Target, a CpsB/CapC family capsule biosynthesis tyrosine phosphatase from Nonlabens (possibly one domain of it): MSKNLKPILAHPERYRYIKSIDAYQDLKDRGFELQLNLLSLTEHYGEDSFQKAKSLLDKGMYEFIGTDAHKPSHLKKIKTIKIKKNQIDSIKKLVENHKLIFNI

Starting binder, a nanobody numbered sequentially rather than by an antibody scheme: QVQLVESGGGSVQAGGSLRLSCAASGSVSDEYIMAWFRQAPGKGREGVAVILFASFYRDAVKGRFTISQDNAKNTLYLQMNSLKPEDTAMYYCAAINMDSSDGLRLRVENIDYWGQGTQVTVSS

A model of the two together, with the target as the first chain:
């Protein structure tokens, strides 16, 4: 590709037809980059998406992170996320390494 | 309508510490993300720290600054340790209503409310 840009899949943890980590790895091998939706970690989209988000995060498979928050109730859910410290640390590394929050 | 008032700024020698406070009118913790920004003379305003489900920091201040929030007092704090001359800036409290998938991005144009700022000056 002339610009070295890779397509980004938003909230892949919400894709019901993907059932294994190997299937997500296949998408990455085909050049897709994955973006976590933080609302998935609040169980907003249900248990299946929540478990997939945790698993993908544990495996280091996301490149980007977004909130998809657009209501005060979504913001409240995000502020009360309860996940393991290593998962929080993984999110922190992702955000910091890509300078997502603080790139002006 | 949210009003934000910063305090705690001042002059300090390199290596010193300061604690900034931001008093907010009303209960902002349930509806806004709170953050600190700073602006050095002649430069753009940049994000410093934000508190969400965890605290996030600009690389230049990581390990030296700590953001915290007291919801009962409706007050945001920034503990600044091991201060360096390059930390000299006007520091601003900011409140952000996240309306999009980019809500983690701390862009100046996306801030709903600003305080008037408090000056921090670090001499060598």
């Amino acid at each position: 590709m002339s610009k070295n840009l890779k397509p980004i899949l938003a909230h892949p943890e919400r894709y019901r037809y993907i059932k294994s980590i190997d299937a997500y790895q296949d998408l990455k091998d085909r050049g897709f980059e994955l973006q976590l939706n933080l609302l998935s970690l609040t169980e907003h989209y249900g248990e299946d998406s929540f478990q997939k988000a945790k698993s993908l995060l544990d495996k280091g498979m996301y490149e980007f992170i977004g909130t998809d928050a657009h209501k005060p109730s979504h913001l409240k859910k995000i502020k009360t996320i309860k996940i393991k410290k290593n998962q929080i640390d993984s999110i922190k590394k992702l955000v910091e390494n890509h300078k997502l929050i603080f790139n002006i | 309508q949210v009003q934000l008032v910063e305090s705690g700024g001042g002059s300090v020698q390199a290596g010193g510490s300061l604690r900034l406070s931001c008093a907010a009118s009303g209960s902002v913790s349930d509806e806004y993300i709170m953050a600190w920004f700073r602006q050095a003379p002649g430069k753009g305003r940049e994000g410093v720290a934000v508190i969400l489900f965890a605290s996030f920091y600009r690389d230049a201040v990581k390990g030296r600054f700590t953001i915290s929030q007291d919801n009962a007092k409706n007050t945001l704090y920034l503990q600044m340790n091991s201060l360096k001359p390059e930390d000299t800036a006007m520091y601003y409290c900011a409140a952000i209503n996240m309306d999009s998938s980019d809500g983690l991005r701390l862009r100046v144009e996306n801030i709903d409310y600003w305080g008037q700022g408090t000056q921090v000056t670090v001499s060598s």

The site was a largely hydrophobic surface of the target, bordered by lysines. The binder's CDR1 lay against target L75, K76 and K79, its CDR2 covered L38, I78, I81, I91 and V95, and its CDR3 reached from T67 to the loop holding I101 and F102. All structures and outcomes here were computed; none was measured. Each mutant was built on and compared with the template, the best design up to that point.

The first mutant changed Y to V at position 57 in CDR2, where the tyrosine had only grazed target F102. With valine in place, predicted binding was stronger, and this mutant became the template. Valine also just grazed F102, so the contacts did not explain the gain.

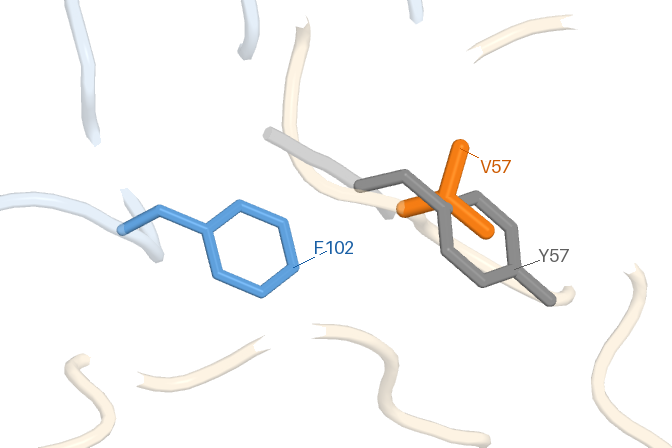
Y to V at position 57 beside target F102, with the old side chain gray, the new one orange and target residues blue. Here and below, any dashes link polar atoms that lie close in one sampled model; the description keeps to bonds found in a majority of the models.

Next came S to L at position 29 and F to Y at position 53. S29 had hydrogen-bonded to target K79 through the backbone, as had F53, whose ring sat among target L38, I78, I81 and I91. Predicted binding was severely impaired, and no reliable complex emerged. A hydroxyl may be costly to bury among such hydrocarbon side chains, though the leucine could also have contributed.

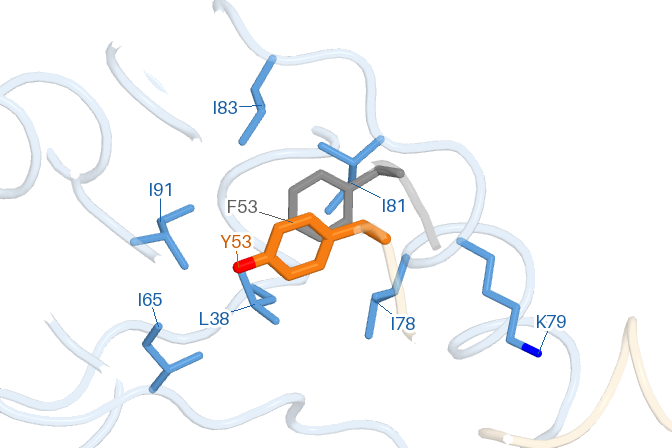
F to Y at position 53, with target L38, I78, I81 and I91.

S to H at position 100 replaced a CDR3 residue that had no lasting contact with the target. It yielded a binder predicted to grip less firmly than the template. Histidine found no partner either, and although binder M98 gained contact with target A69, the contacts offered no clear reason for the loss.

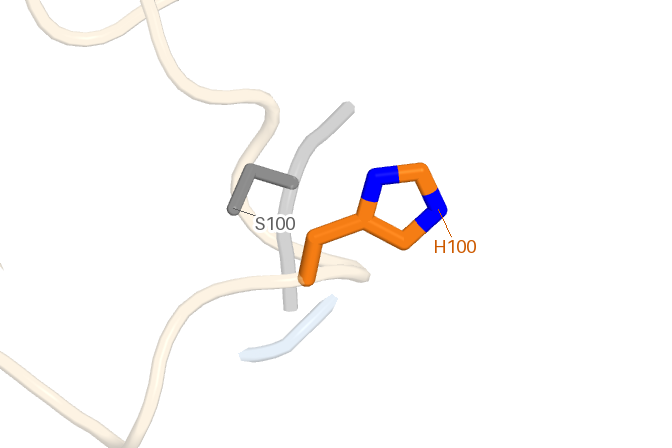
S to H at position 100, with no target residue near enough to draw.

L to Q at position 104 was paired with L to E at position 106. L104 had rested on target T67, while L106 lay against target I101 and F102 and shared a backbone hydrogen bond with I101. These CDR3 mutations were predicted to weaken binding greatly. Q104 lost touch with the target, E106 only brushed target K99, and the binder shifted, pulling its F53 off target L38 and its F56 off I101. Polar side chains probably could not replace leucines on this greasy surface.

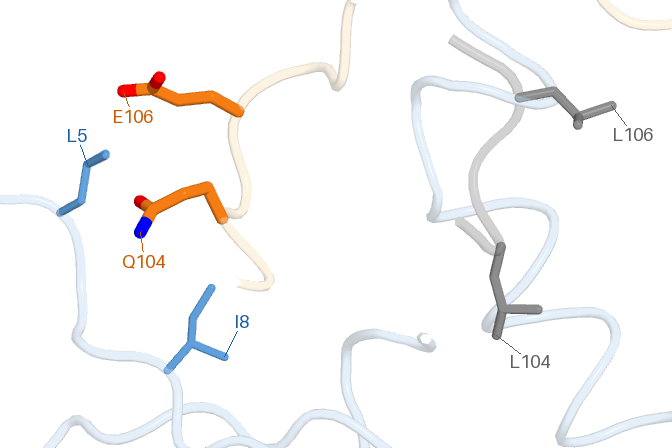
L to Q at position 104 and L to E at position 106, with the old binder overlaid on the new pose and target L5 and I8 drawn.

Another mutant combined F to G at position 53 with L to F at position 106, altering the residues that met the target's L38 cluster and its I101 and F102. With both in place, predicted binding was far weaker, and the binder could not be placed with confidence. Glycine presumably left the cluster uncovered, and the bulkier F106 may have added strain.

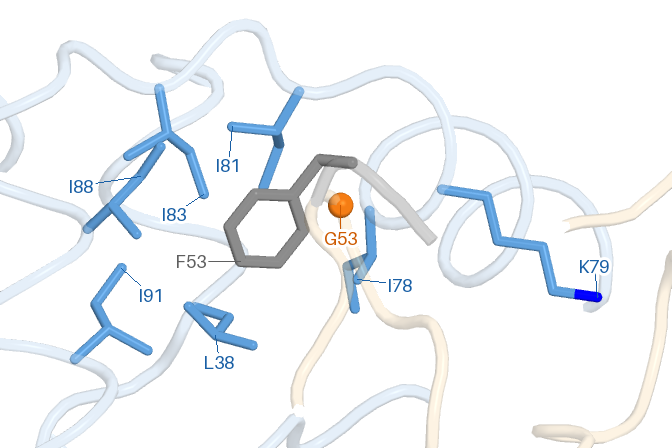
F to G at position 53, with target L38, I78, I81 and I91.

Three CDR3 mutations followed: S to L at position 101, D to R at position 102 and L to V at position 106. Only L106 had held steady contacts, with target I101 and F102. Predicted binding was impaired. V106 kept those contacts, L101 grazed target T67 and R102 lay on target H70, but binder F56 and R58 both lost target F102. That loss may have outweighed the additions, though no single mutation could be blamed.

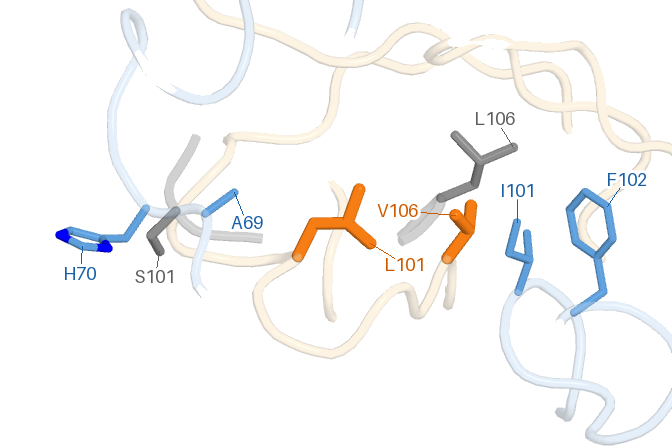
S to L at position 101 and L to V at position 106, with target A69, H70, I101 and F102.

V to A at position 50 came with F to M at position 53. V50 had touched target I101, and F53 had occupied the L38 cluster. The pair yielded a binder expected to hold the target less firmly. Methionine reached the same hydrophobic residues but lacked the backbone bond to target K79. A50 met target F102 instead of I101, while binder F56 and L106 lost F102. A flexible hydrophobic chain apparently could stand in for the ring, but the pair fitted less well overall.

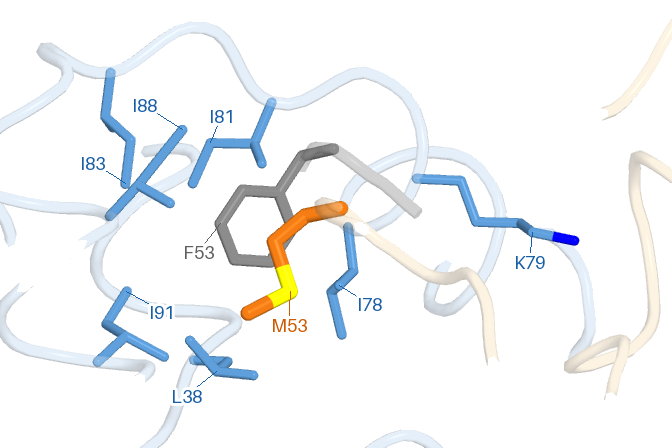
F to M at position 53, with target L38, I78, I81 and I91.

D to Y at position 30 replaced an aspartate in light contact with target K76. This CDR1 mutation was predicted to leave binding about as it was. Tyrosine made no lasting contact, which suggested that the aspartate's charge contributed little in this template.

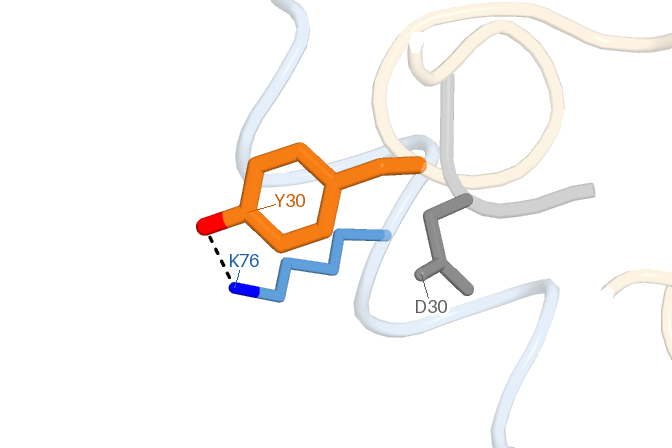
D to Y at position 30, near target K76.

F to N at position 53 was combined with S to G at position 101. F53 had filled the target's L38 cluster, whereas S101 had no regular partner. With these in place, predicted binding was much weaker, with no dependable pose. A small polar amide was probably a poor match for leucine and isoleucines, and glycine may also have loosened CDR3.

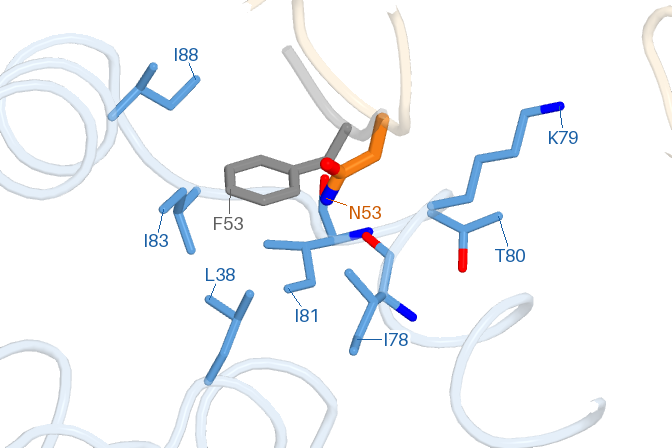
F to N at position 53, overlaid on the earlier design's pose, with target L38, I78, I81 and I88.

The next mutant carried F to W at position 53, D to N at position 99 and R to K at position 105. Besides F53's contacts in the cluster, D99 had brushed target P72, and R105 had lain on target L100 while hydrogen-bonding to the backbone of target K99. Predicted binding was badly impaired, and no trustworthy arrangement was found. Tryptophan may have been too large, or lysine unable to reproduce arginine's hydrogen bonding.

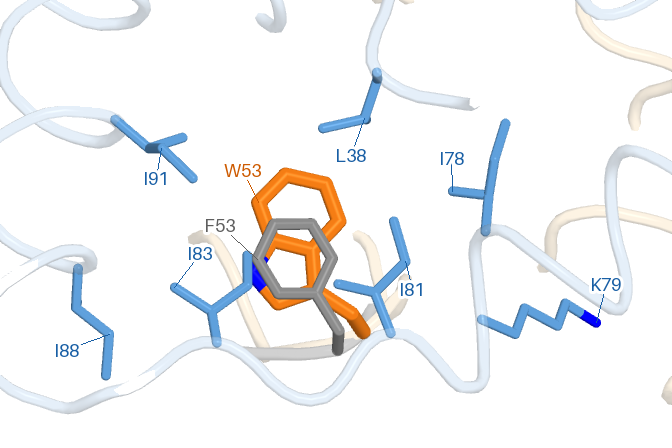
F to W at position 53, with target L38, I78, I81 and I91.

V to I at position 50, M to F at position 98 and D to R at position 102 were then tried together. V50 had touched target I101, M98 had lain along target L75, K76 and K79, and D102 had no steady partner. They yielded a binder predicted to grip more firmly, and all three entered the template. I50 skimmed target I101 and F102, F98 settled on target T67, and R102 stayed free. Binder L104 left T67 but gained a backbone bond to target I101, and binder R58 bonded to the backbone of target F102. Better hydrogen bonding to this loop may explain the gain, which belonged to the trio as a whole.

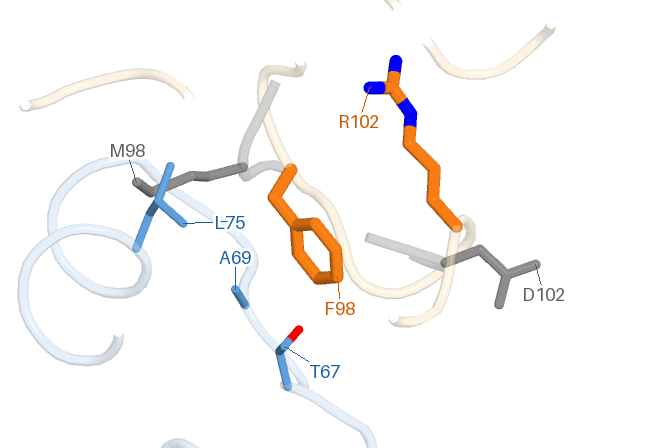
M to F at position 98 and D to R at position 102, with the old binder overlaid on the new pose and target T67, A69 and L75 drawn.

D to G at position 30 removed a side chain from a residue loosely touching target P72, K76 and K79. This CDR1 mutation was predicted to weaken binding. Glycine kept only a faint contact with K79, and binder F98 moved from target T67 to P72 and L75. Since tyrosine had been tolerated here in an earlier template, added backbone flexibility seemed a likelier cause than lost charge.

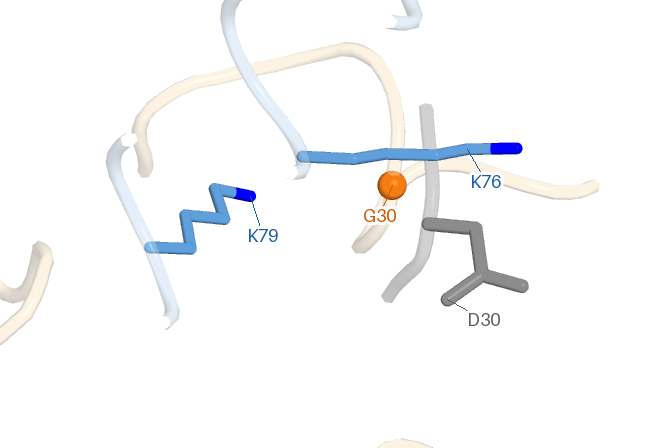
D to G at position 30, with target K76 and K79.

D to K at position 59 reversed a charge at the edge of CDR2 that had just reached target E96. With lysine in place, predicted binding was about the same as the template's. K59 formed no lasting contact with E96, so the opposite charge apparently bought nothing. Nearby, binder R58 traded its bond to target F102 for contact with target I104.

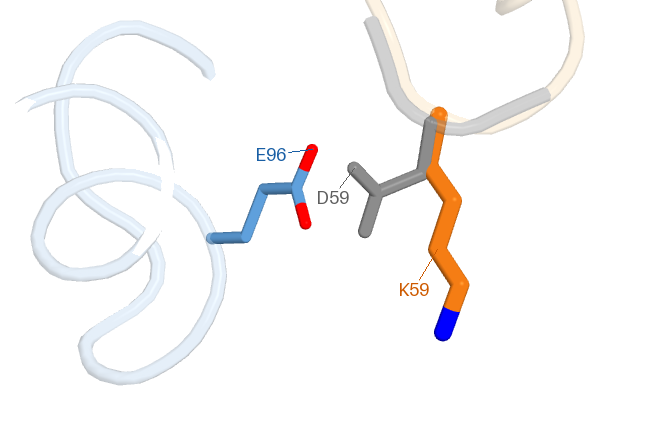
D to K at position 59, near target E96.

Y to H at position 32 was paired with D to P at position 99. Y32 had made a backbone hydrogen bond to target K79, and D99 had grazed target A69. Predicted binding was improved, and both mutations joined the template. H32 kept the bond, while P99 nestled against target A69, H70, K71 and L75. Binder D30 gained a salt bridge to target K76, and E31 reached target P72. Binder R58 switched its bond from target F102 to N103, and L104 lost its bond to target I101. Proline plausibly filled this patch and stiffened CDR3, though it was not tested without the histidine.

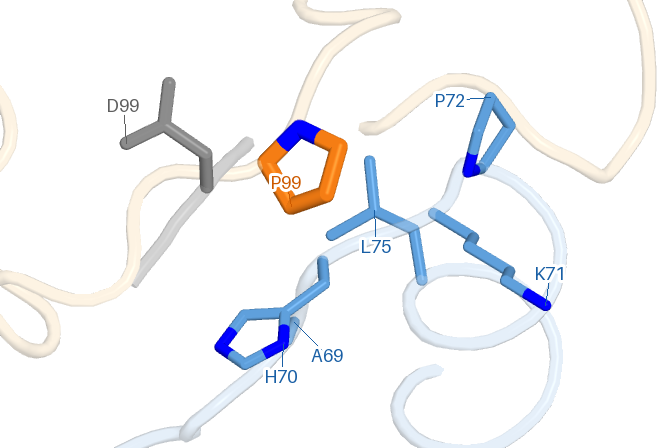
D to P at position 99, with target A69, H70, K71, P72 and L75.

D to E at position 59 lengthened an acidic residue that now formed a salt bridge with target K99 while sitting near the like-charged E96. It yielded a binder predicted to grip about as firmly. Glutamate only brushed K99, so the lost attraction was perhaps offset by less repulsion, or neither mattered much.

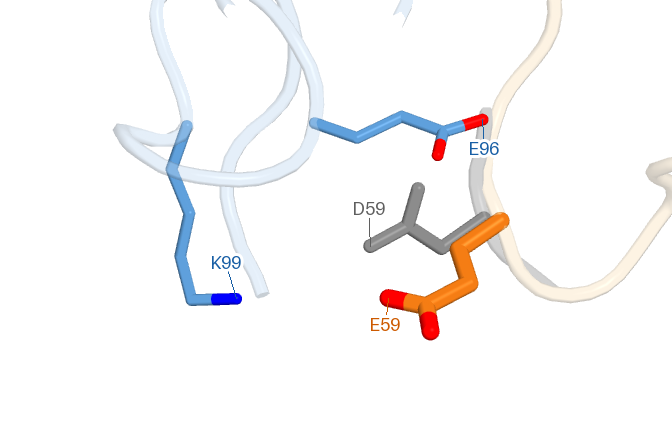
D to E at position 59, with target E96 and K99.

I to V at position 33 came with V to Y at position 57, which restored the original tyrosine. I33 had rested on target L75 and K79, and V57 had skimmed target F102. Together they were predicted to weaken binding. Both new residues kept those contacts, but binder S55 lost its backbone bond to target K92. The result agreed with the earlier preference for valine at 57, although the shorter side chain at 33 may have shared the blame.

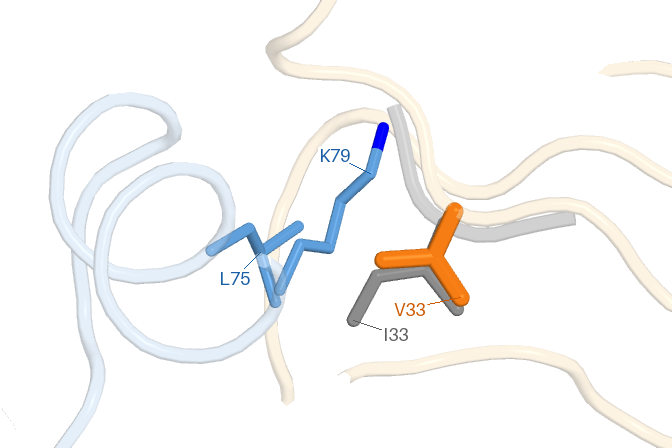
I to V at position 33, with target L75 and K79.

S to V at position 101 replaced a serine lightly touching target D68 and A69. With valine in place, predicted binding was weaker than the template's. V101 merely grazed target T67, and binder D30, E31 and R58 lost their links to target K76, P72 and N103, respectively. The branched side chain may have nudged CDR3 and, with it, the rest of the binder.

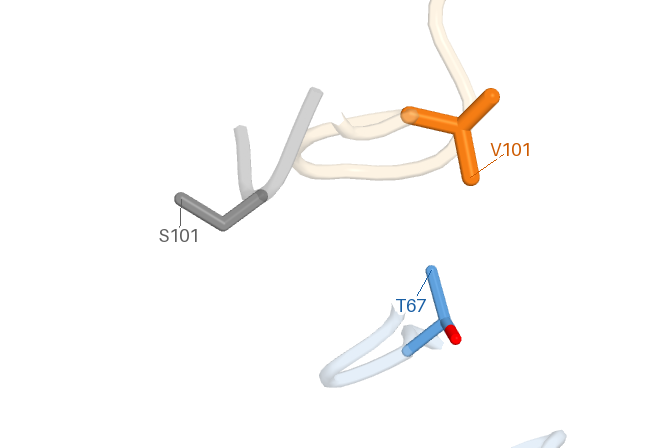
S to V at position 101, with the old binder overlaid on the new pose and target T67 drawn.

F to G at position 53 was also tried with R to S at position 58. F53 had sat among target L38, I81, I88 and I91, while R58 lay on target F102 and bonded to the backbone of N103. Predicted binding was drastically impaired, and the complex could not be modelled reliably. Shrinking both side chains probably removed CDR2's hold on two separate patches.

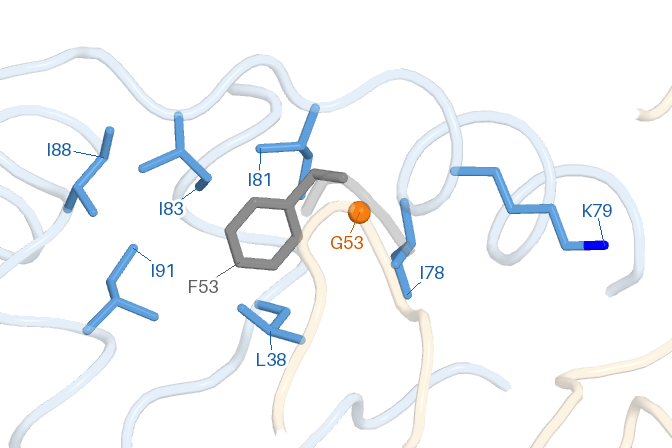
F to G at position 53, with target L38, I81, I88 and I91.

The best design overall was the template carrying Y to H at position 32, V to I at 50, Y to V at 57, M to F at 98, D to P at 99 and D to R at 102. It was predicted to bind far better than the starting design, with a confidently modelled interface.

Its sequence: QVQLVESGGGSVQAGGSLRLSCAASGSVSDEHIMAWFRQAPGKGREGVAIILFASFVRDAVKGRFTISQDNAKNTLYLQMNSLKPEDTAMYYCAAINFPSSRGLRLRVENIDYWGQGTQVTVSS

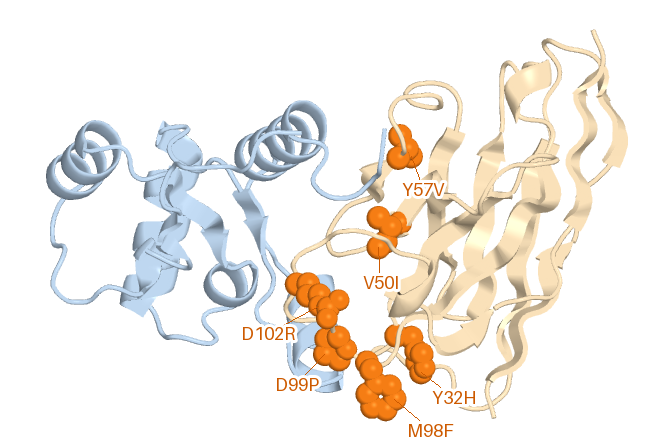
The whole final complex, with the target pale blue, the binder pale orange and side chains that differ from the start as orange spheres.

For this target, the predictions favored phenylalanine at binder position 53, set among target L38, I81, I88 and I91. Every mutant that replaced it fared worse, and only the one with methionine kept a credible pose, though each carried other mutations too. They also favored keeping hydrophobic F56, I50, L104 and L106 around target I101 and F102, with R58 and R105 hydrogen-bonding to that loop's backbone. Along the target stretch from A69 to K79, the best design used a compact proline at 99, isoleucine at 33 and backbone bonds from CDR1 to K79. Valine was preferred to tyrosine at 57, while charge at 59 mattered little. The predictions argued against polar residues at 104 and 106 together, glycine at 30, and bulkier replacements for the serines at 100 and 101.